Fitting an antibody to an acidic face of SH3 domain-binding glutamic acid-rich-like protein 3

A surface crowded with glutamates is awkward to bind. Carboxylates are well solvated, and covering one costs energy unless the binder offers a hydrogen bond or an opposite charge in place of water. This site on human SH3 domain-binding glutamic acid-rich-like protein 3 poses that problem, with acidic helices that carry a few hydrophobic side chains, next to a short strand and a polar loop.

The binder was an antibody Fv, and each variant was made from the current lead and compared with it. All structures and effects here were computed rather than measured, with each outcome resting on how a structure prediction model rated the interface.

Target sequence: SGLRVYSTSVTGSREIKSQQSEVTRILDGKRIQYQLVDISQDNALRDEMRALAGNPKATPPQIVNGDQYCGDYELFVEAVEQNTLQEFLKLA

Starting antibody: VH: EVQLVQSGAEVKKPGASVKVSCKASGYTFTYYRYHWVRQAPGQGLEWIGGIAPKVGHTKYRRKFQGRVTMTADTSTSTVYMELSSLRSEDTAVYYCTRHEKSPDIYALDYWGQGTLVTVSS VL: DVQVTQSPSSLSASVGDRVTITCRSSQSISGFPGFSKLSWYLHKPGKAPQLLIYGASSRASGVPDRFSGSGSGTDFTLTISSLQPEDFATYYCLQQYPLRFTFGQGTKVEIK

Structure prediction before any mutation:
Amino acid sequence: SGLRVYSTSVTGSREIKSQQSEVTRILDGKRIQYQLVDISQDNALRDEMRALAGNPKATPPQIVNGDQYCGDYELFVEAVEQNTLQEFLKLA
Amino acid sequence: EVQLVQSGAEVKKPGASVKVSCKASGYTFTYYRYHWVRQAPGQGLEWIGGIAPKVGHTKYRRKFQGRVTMTADTSTSTVYMELSSLRSEDTAVYYCTRHEKSPDIYALDYWGQGTLVTVSS
Amino acid sequence: DVQVTQSPSSLSASVGDRVTITCRSSQSISGFPGFSKLSWYLHKPGKAPQLLIYGASSRASGVPDRFSGSGSGTDFTLTISSLQPEDFATYYCLQQYPLRFTFGQGTKVEIK
Repeated sequence: SGLRVYSTSVTGSREIKSQQSEVTRILDGKRIQYQLVDISQDNALRDEMRALAGNPKATPPQIVNGDQYCGDYELFVEAVEQNTLQEFLKLA
Repeated sequence: EVQLVQSGAEVKKPGASVKVSCKASGYTFTYYRYHWVRQAPGQGLEWIGGIAPKVGHTKYRRKFQGRVTMTADTSTSTVYMELSSLRSEDTAVYYCTRHEKSPDIYALDYWGQGTLVTVSS
Repeated sequence: DVQVTQSPSSLSASVGDRVTITCRSSQSISGFPGFSKLSWYLHKPGKAPQLLIYGASSRASGVPDRFSGSGSGTDFTLTISSLQPEDFATYYCLQQYPLRFTFGQGTKVEIK
């Protein structure tokens, strides 16, 4: 599928590290396939993430499927909590 | 300048509905999540629910499920809260507030001026 | 549901006094990182609430340094180091899940 999680391997933010790790941990545990996109490799990847999110201040993690924006950490966790993750990821 | 401006006071009878608006200005509307909080006379602050306009996601406090609907109009930068089947205990000042989502803050940083809704027979 | 309890419910103090308000969560909140955030708000009659402290201990922009927050886990404290006339108000802590919020019942601070 076209599921991608934008992340950063280089960050001083404990919150960003924790949030992106939680996203990947949950996806791995549910055996959901995704591509991890590391924005620290190229400013163009950060710009891409922000354009898809429609937010010039967006920070990882950001979740997209193909050209559709799924949401950020808050919406991801809510989808897990409500047992609506398949719909959130646009896999259904 | 960041502003949230709410619609004016309303007087309603039990069983009616009320729709309160909250217009945002001075920043990019779809950037943020919005919440509604009320204070009934002699009571504390009570969270009702929230909406993320970019994706249309809503979340309501369980006690309001089935009676509240939150919507957003991105073209006018306005969020709405509609509360139906009104009771006298719904008399309160209703506030809209902006949820700053940056990792450093995560708080309700700007508030509307409040809208008094009075429910009386 | 998580319950959030403030203590005391009200207090009277003089200008210059040190005031301490506590906020306690009824139980440990979800293990999701960034889920359990705590903030403090000031609310005066006829005015909108105002953010004072976010992230348990960080002052919001424009908030005087006499206001400070501390704590972690289930126990949090707001301190006003030297009470001023403009500080009489009701103070609320707010515990945040990413998309859900629980206010404490409030602490009314009255000036003697």

Residues are numbered sequentially along each chain, not by an antibody scheme.

Variant 1. Light-chain Phe35→Tyr left computed binding about the same. This CDR-L1 phenylalanine had made no steady contact, whereas tyrosine lay against target Tyr73 and Glu74 and hydrogen-bonded to the latter. Meanwhile, light-chain Pro98 lost contact with target Glu74, and heavy-chain Pro103 with target Glu15, so gains and losses may have cancelled. The starting design remained the current lead.

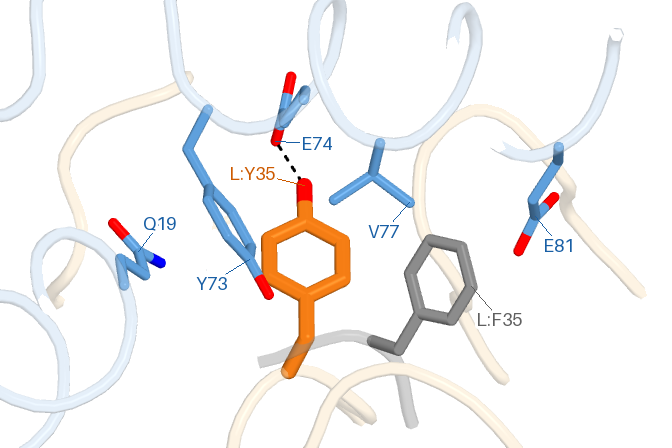
Light-chain Phe35→Tyr, with the old side chain in gray, the new one in orange, and target Gln19, Tyr73, Glu74, Val77 and Glu81 in blue. Each close-up shows one of several predicted models, with close polar atoms joined by dashes; a bond that most other predictions lack is treated as absent in the text.

Variant 2. With light-chain Pro33→Phe, Phe35→Arg and Tyr97→Arg, computed binding went down slightly. Light-chain Phe33 traded proline's contact with target Ser18 for Ile26, Val80 and a backbone hydrogen bond to Glu22. Light-chain Arg35 hydrogen-bonded to target Ser18, while position 97 in CDR-L3 still only grazed target Glu81. Light-chain Phe32 came off target Val77, a possible cost, but no single replacement could be blamed, and none was kept.

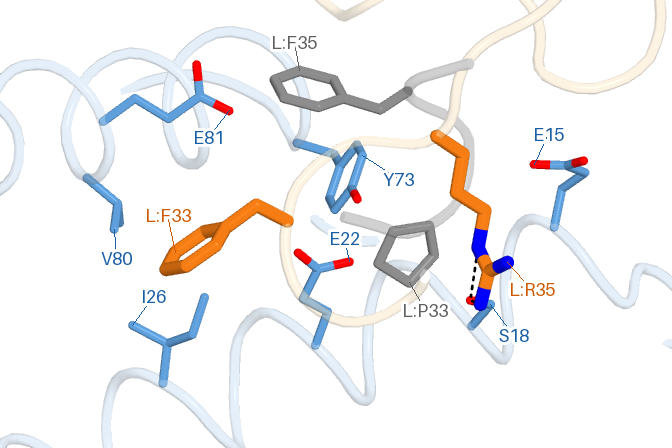
Light-chain Pro33→Phe and Phe35→Arg near target Ser18, Glu22, Ile26 and Val80, with the old binder laid onto the new pose.

Variant 3. Light-chain Pro98→Ile sent computed binding up, and this variant became the current lead. The CDR-L3 proline had rested on target Glu74 and Val77, and isoleucine kept only Val77. The contacts alone did not explain the gain. A branched aliphatic side chain may have fitted the valine better, or removing proline's backbone constraint may have let the loops settle differently.

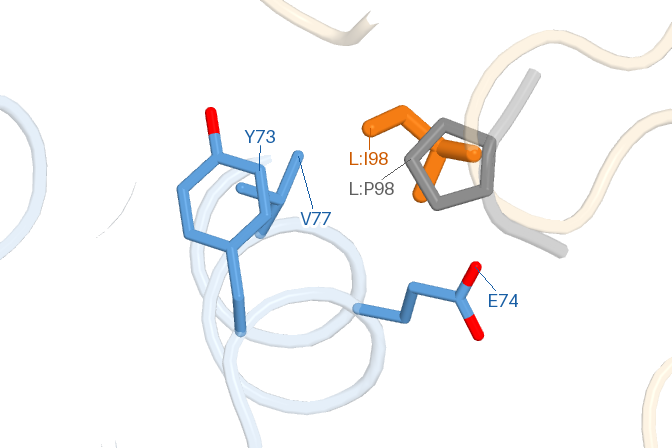
Light-chain Pro98→Ile beside target Tyr73, Glu74 and Val77.

Variant 4. Heavy-chain Tyr106→Asp, combined with light-chain Lys37→Arg and Ile98→Val, made little difference to computed binding. The light-chain replacements were conservative: arginine preserved the salt bridge to target Glu15, and valine still covered target Val77. In CDR-H3, aspartate put a negative charge near target Glu74, where tyrosine had offered a hydrogen bond. A new salt bridge from heavy-chain Lys59 to target Glu81 may have helped offset that repulsion. The current lead stood.

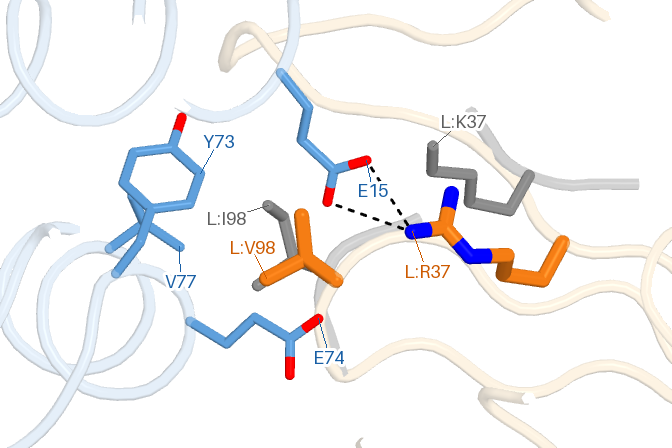
Light-chain Ile98→Val and Lys37→Arg with target Glu15, Tyr73, Glu74 and Val77.

Variant 5. After heavy-chain Tyr31→Trp and Lys54→Trp plus light-chain Phe35→Tyr, computed binding went down. Both tryptophans found backbone hydrogen bonds, heavy-chain Trp31 to target Gly54 and heavy-chain Trp54 to target Leu52 and Ala53. Light-chain Tyr35, however, left target Glu15 and Ser18, where phenylalanine sat in the current lead, for Tyr73 and Glu74. Light-chain Pro33 also lost its backbone bond to target Tyr73. Disturbing CDR-L1 may have outweighed the additions, and the set was dropped.

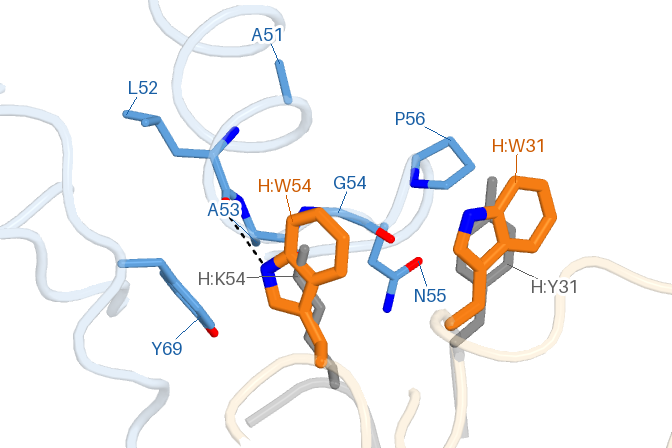
Heavy-chain Lys54→Trp and Tyr31→Trp along target Ala51 to Pro56 and Tyr69.

Variant 6. Pairing heavy-chain Tyr31→Trp and Lys54→Trp with light-chain Pro33→Arg held computed binding roughly level. The tryptophans again bonded to the target backbone, and the arginine formed a salt bridge with target Glu22 and a hydrogen bond to Ser18. Against that, heavy-chain Tyr106 let go of target Glu74, and heavy-chain Asp104 approached the like-charged target Glu15. The exchange appeared even and was not carried forward.

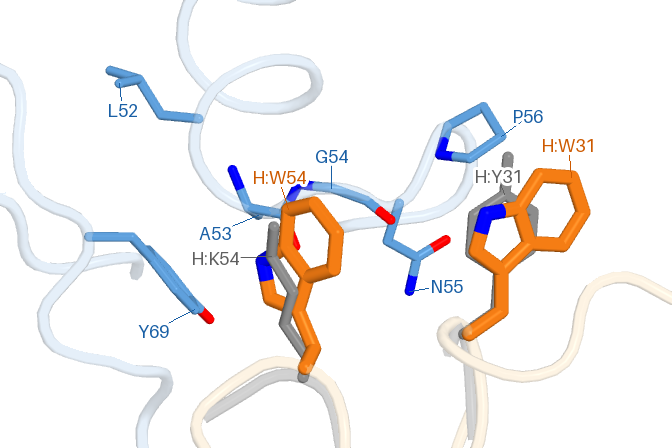
Heavy-chain Lys54→Trp and Tyr31→Trp near target Ala53, Gly54, Pro56 and Tyr69.

Variant 7. Light-chain Gly34→Asp, Phe35→Tyr and Lys37→Met drove computed binding far down, and the variant was discarded. The antibody could not be placed with confidence, so there were no new contacts to read. Methionine could not keep lysine's salt bridge to target Glu15, and aspartate replaced a flexible glycine with an acid near an acidic surface. Charge mismatch was a plausible cause, though the replacements were not separated.

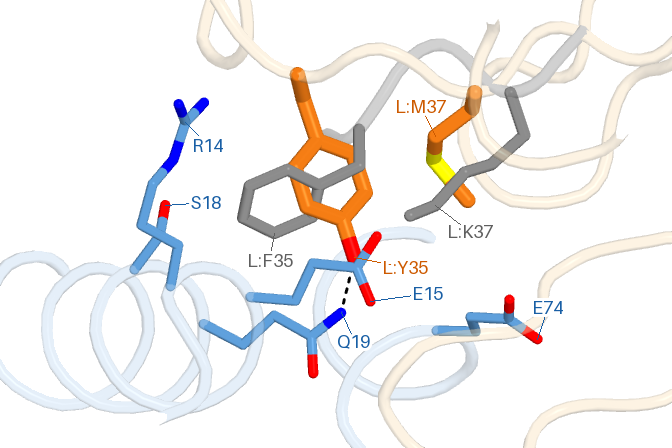
Light-chain Phe35→Tyr and Lys37→Met with target Arg14, Glu15, Ser18, Gln19 and Glu74.

Variant 8. Light-chain Pro33→Phe alone scarcely moved computed binding. Proline had touched target Glu22, and the larger ring also spread across Ile26, Val77, Val80 and Glu81. Its neighbor, light-chain Phe32, gave up target Glu22, Val77 and Glu81. One ring seemed simply to have displaced another from the same patch, and the current lead was retained.

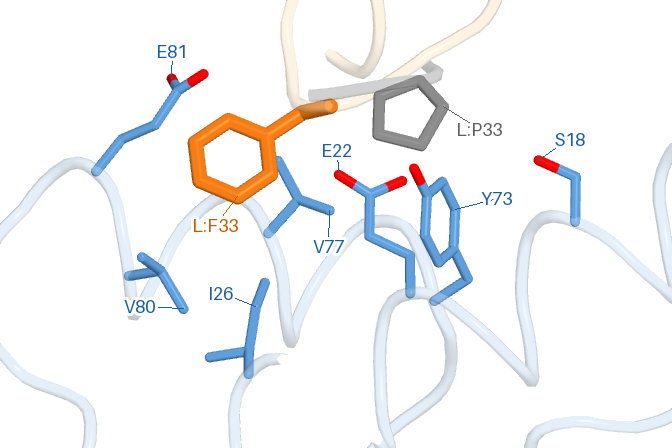
Light-chain Pro33→Phe among target Glu22, Ile26, Tyr73, Val77, Val80 and Glu81.

Variant 9. With light-chain Pro33→Arg by itself, computed binding stayed about where it was. Arginine kept the backbone bond to target Tyr73 and formed salt bridges with Glu22 and Glu81. Yet light-chain Phe32 lost target Val77 and Glu81, and heavy-chain Tyr106 lost its hydrogen bond to target Glu74. Salt bridges must compete with water, and these may only have repaid the losses. The current lead did not change.

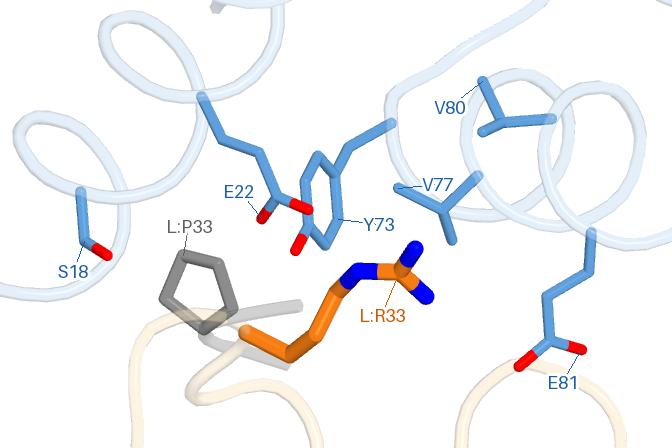
Light-chain Pro33→Arg with target Glu22, Tyr73, Val77 and Glu81.

Variant 10. Light-chain Phe35→Ile produced no clear change in computed binding. The smaller side chain met target Tyr73 instead of Glu15 and Ser18. Light-chain Ile98 gained contact with target Glu78, while light-chain Phe32 and Leu99 shed some packing. An aromatic ring at position 35 therefore looked dispensable, but isoleucine offered no advantage and was not kept.

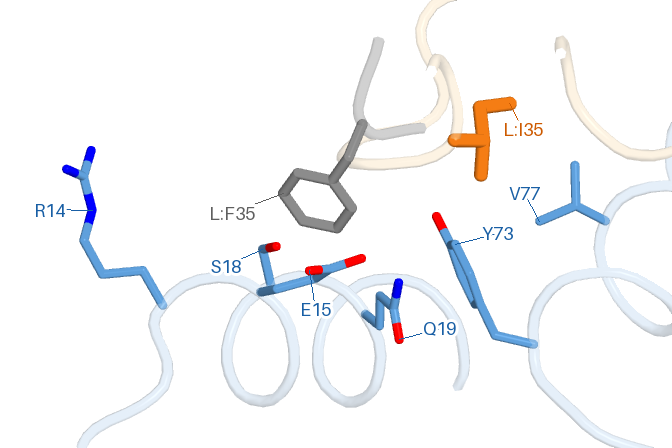
Light-chain Phe35→Ile near target Glu15, Ser18, Tyr73 and Val77.

Variant 11. Light-chain Phe32→Val, Phe35→Tyr and Ile98→Asn together brought computed binding down. Light-chain Phe32 had covered target Glu22, Ile26, Val77, Val80 and Glu81, whereas valine sat against Arg14 and Ser18. The new tyrosine touched target Glu15. Asparagine hydrogen-bonded to the backbone of target Glu74 but set a polar amide against Val77. Poorer cover of this hydrophobic patch was a reasonable explanation, and the variant was set aside.

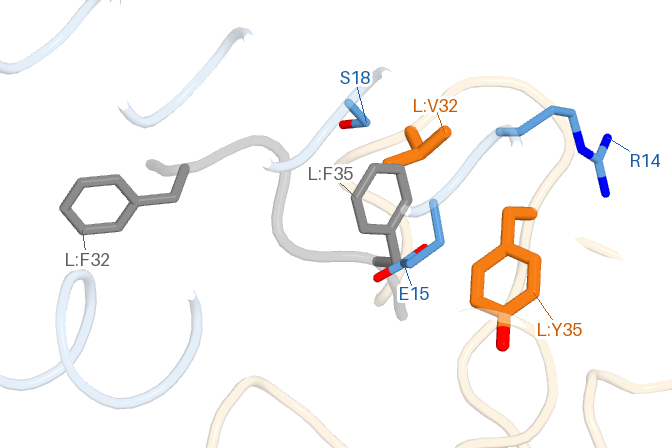
Light-chain Phe32→Val and Phe35→Tyr near target Arg14, Glu15 and Ser18, with the old binder superimposed on the new pose.

Variant 12. Light-chain Phe35→Tyr, now made alone in the design carrying light-chain Ile98, took computed binding down and was not adopted. Tyrosine exchanged phenylalanine's packing against target Glu15 and Ser18 for a hydrogen bond to Glu81, and heavy-chain Lys101 lost its salt bridge to target Asp72. The same replacement had been neutral in variant 1, perhaps because phenylalanine then had no steady contacts to forfeit.

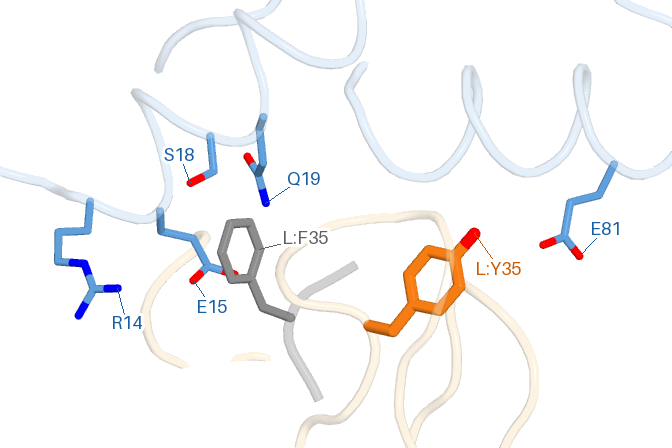
Light-chain Phe35→Tyr with target Arg14, Glu15, Ser18, Gln19 and Glu81.

Variant 13. When heavy-chain Tyr31→Trp joined light-chain Pro33→Arg and Phe35→Tyr, computed binding went up slightly, and all three entered the current lead. The CDR-H1 tryptophan kept tyrosine's packing against target Asn55 and Pro56 and added a hydrogen bond to the Gly54 backbone. The arginine lay across target Val77 and paired with Glu22 and Glu81, while light-chain Tyr35 only brushed target Arg14. Neither light-chain replacement had helped alone, so the gain may have come from the tryptophan or from the combination.

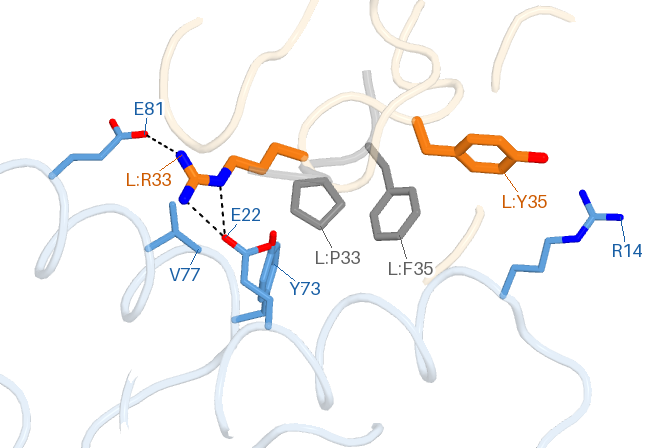
Light-chain Pro33→Arg and Phe35→Tyr near target Arg14, Glu22, Val77 and Glu81, with the old binder overlaid on the new pose.

Variant 14. Heavy-chain Lys101→Ser left computed binding essentially unchanged. Short, neutral serine gave up this CDR-H3 position's salt bridge to target Asp72. Elsewhere, heavy-chain Arg33 settled onto target Leu75, and heavy-chain Asp104 moved away from target Glu15. The bridge was apparently either minor or easily compensated. Lysine stayed in the current lead.

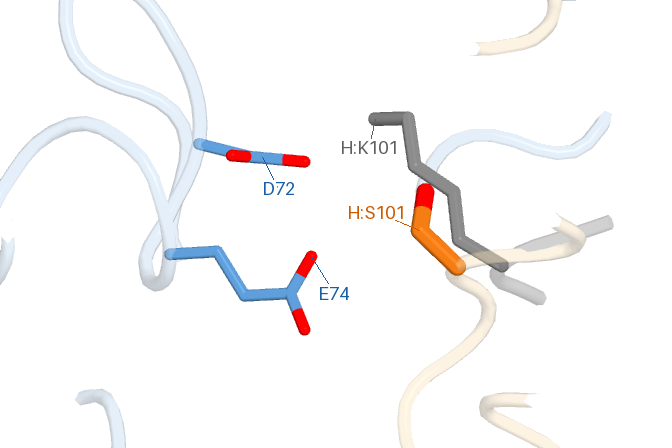
Heavy-chain Lys101→Ser beside target Asp72 and Glu74.

Variant 15. With heavy-chain Lys101→Tyr and Pro103→Asn plus light-chain Phe32→Gln, computed binding went up, giving a new current lead. None of the new side chains made more than glancing contact. The heavy-chain replacements surrendered the bridge to target Asp72 and packing against Thr59, and light-chain Phe32 had already become peripheral. The benefit may have been indirect, since heavy-chain Arg33 gained contact with target Leu75 and light-chain Ile98 shifted from target Glu74 to Glu78 and Glu81. No one replacement could be credited.

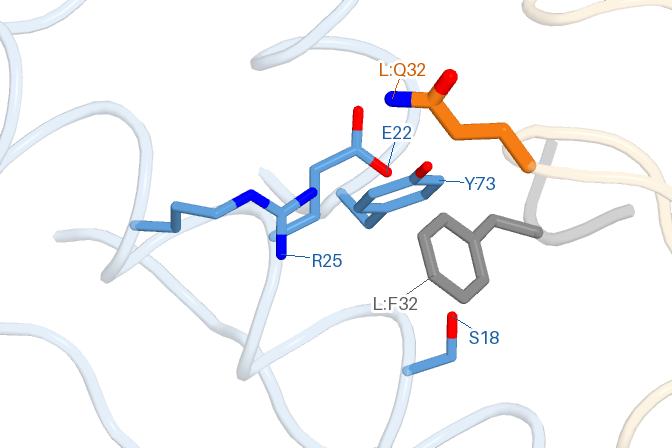
Light-chain Phe32→Gln with target Ser18, Glu22, Arg25 and Tyr73.

Variant 16. Heavy-chain Arg33→Tyr sent computed binding down steeply. This CDR-H1 arginine had formed salt bridges with target Asp72 and Glu74 while leaning on Leu75. With tyrosine, the prediction gave no reliable arrangement of the complex. A neutral ring could not balance those neighboring carboxylates, which suggested that the arginine was an anchor. It was retained.

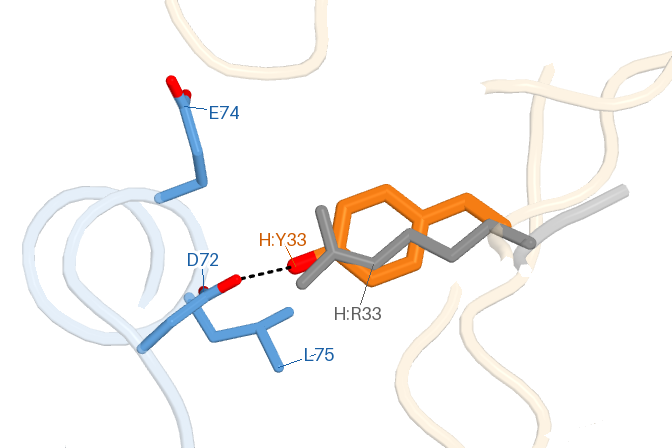
Heavy-chain Arg33→Tyr with target Asp72, Glu74 and Leu75.

Variant 17. Heavy-chain Lys54→Gln nudged computed binding up slightly and was carried forward. Like lysine, the CDR-H2 glutamine rested against target Tyr69, but it also hydrogen-bonded to the backbone of Ala53. Lysine had made no salt bridge here, so a neutral amide probably suited this uncharged edge of the site a little better.

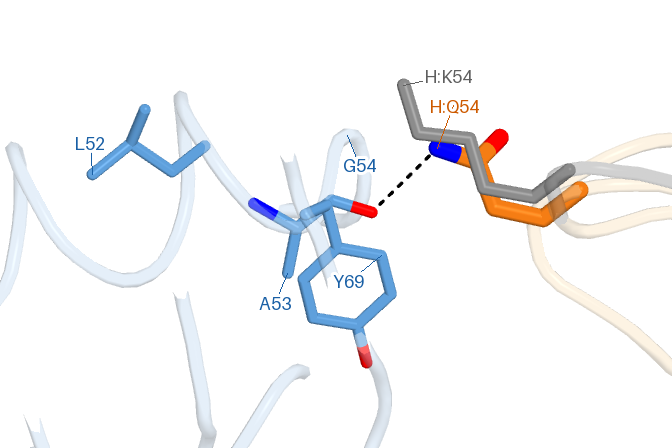
Heavy-chain Lys54→Gln near target Leu52, Ala53, Gly54 and Tyr69.

Variant 17 was the best design overall, with computed binding far above that of the start and a confidently predicted interface. It carried heavy-chain Tyr31→Trp, Lys54→Gln, Lys101→Tyr and Pro103→Asn, together with light-chain Phe32→Gln, Pro33→Arg, Phe35→Tyr and Pro98→Ile.

Final antibody: VH: EVQLVQSGAEVKKPGASVKVSCKASGYTFTWYRYHWVRQAPGQGLEWIGGIAPQVGHTKYRRKFQGRVTMTADTSTSTVYMELSSLRSEDTAVYYCTRHEYSNDIYALDYWGQGTLVTVSS VL: DVQVTQSPSSLSASVGDRVTITCRSSQSISGQRGYSKLSWYLHKPGKAPQLLIYGASSRASGVPDRFSGSGSGTDFTLTISSLQPEDFATYYCLQQYILRFTFGQGTKVEIK

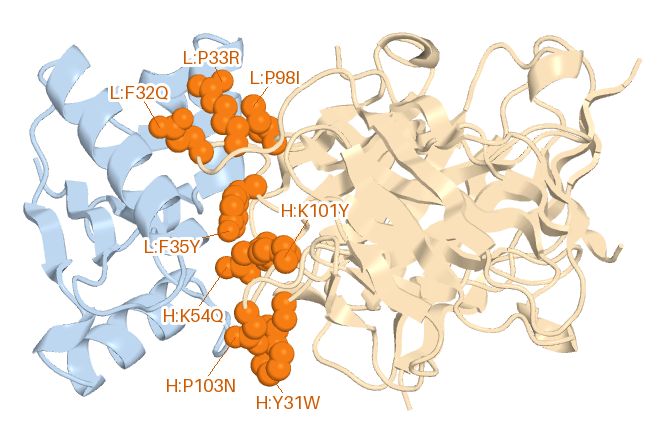
The whole final complex, with the target in pale blue, the binder in pale orange, and side chains that differ from the start as orange spheres.

For this target, the predictions favored positive charge placed directly against clustered acids. The strongest evidence was for heavy-chain Arg33, facing target Asp72 and Glu74. In the final model, light-chain Lys37 also paired with target Glu74, while heavy-chain Lys59 and light-chain Arg33 and Arg100 served target Glu22, Glu78 and Glu81 between them. Not every salt bridge paid: light-chain Arg33 was neutral alone, and heavy-chain Lys101 was expendable.

Among those charges, the models favored aliphatic side chains, above all light-chain Ile98 on target Val77, with the untested light-chain Leu99 and heavy-chain Val55 on target Leu75. Along target Ala53 to Pro56, they favored side chains that both packed and hydrogen-bonded to the backbone, namely heavy-chain Gln54 and, less certainly, Trp31.

The predictions argued against removing heavy-chain Arg33 and, on the evidence of combined replacements, against making CDR-L1 more acidic or thinning the hydrophobic cover of target Val77. They gave little reward for CDR-L1 contacts won at a neighbor's expense, so a replacement in that loop is best judged afresh in each new background.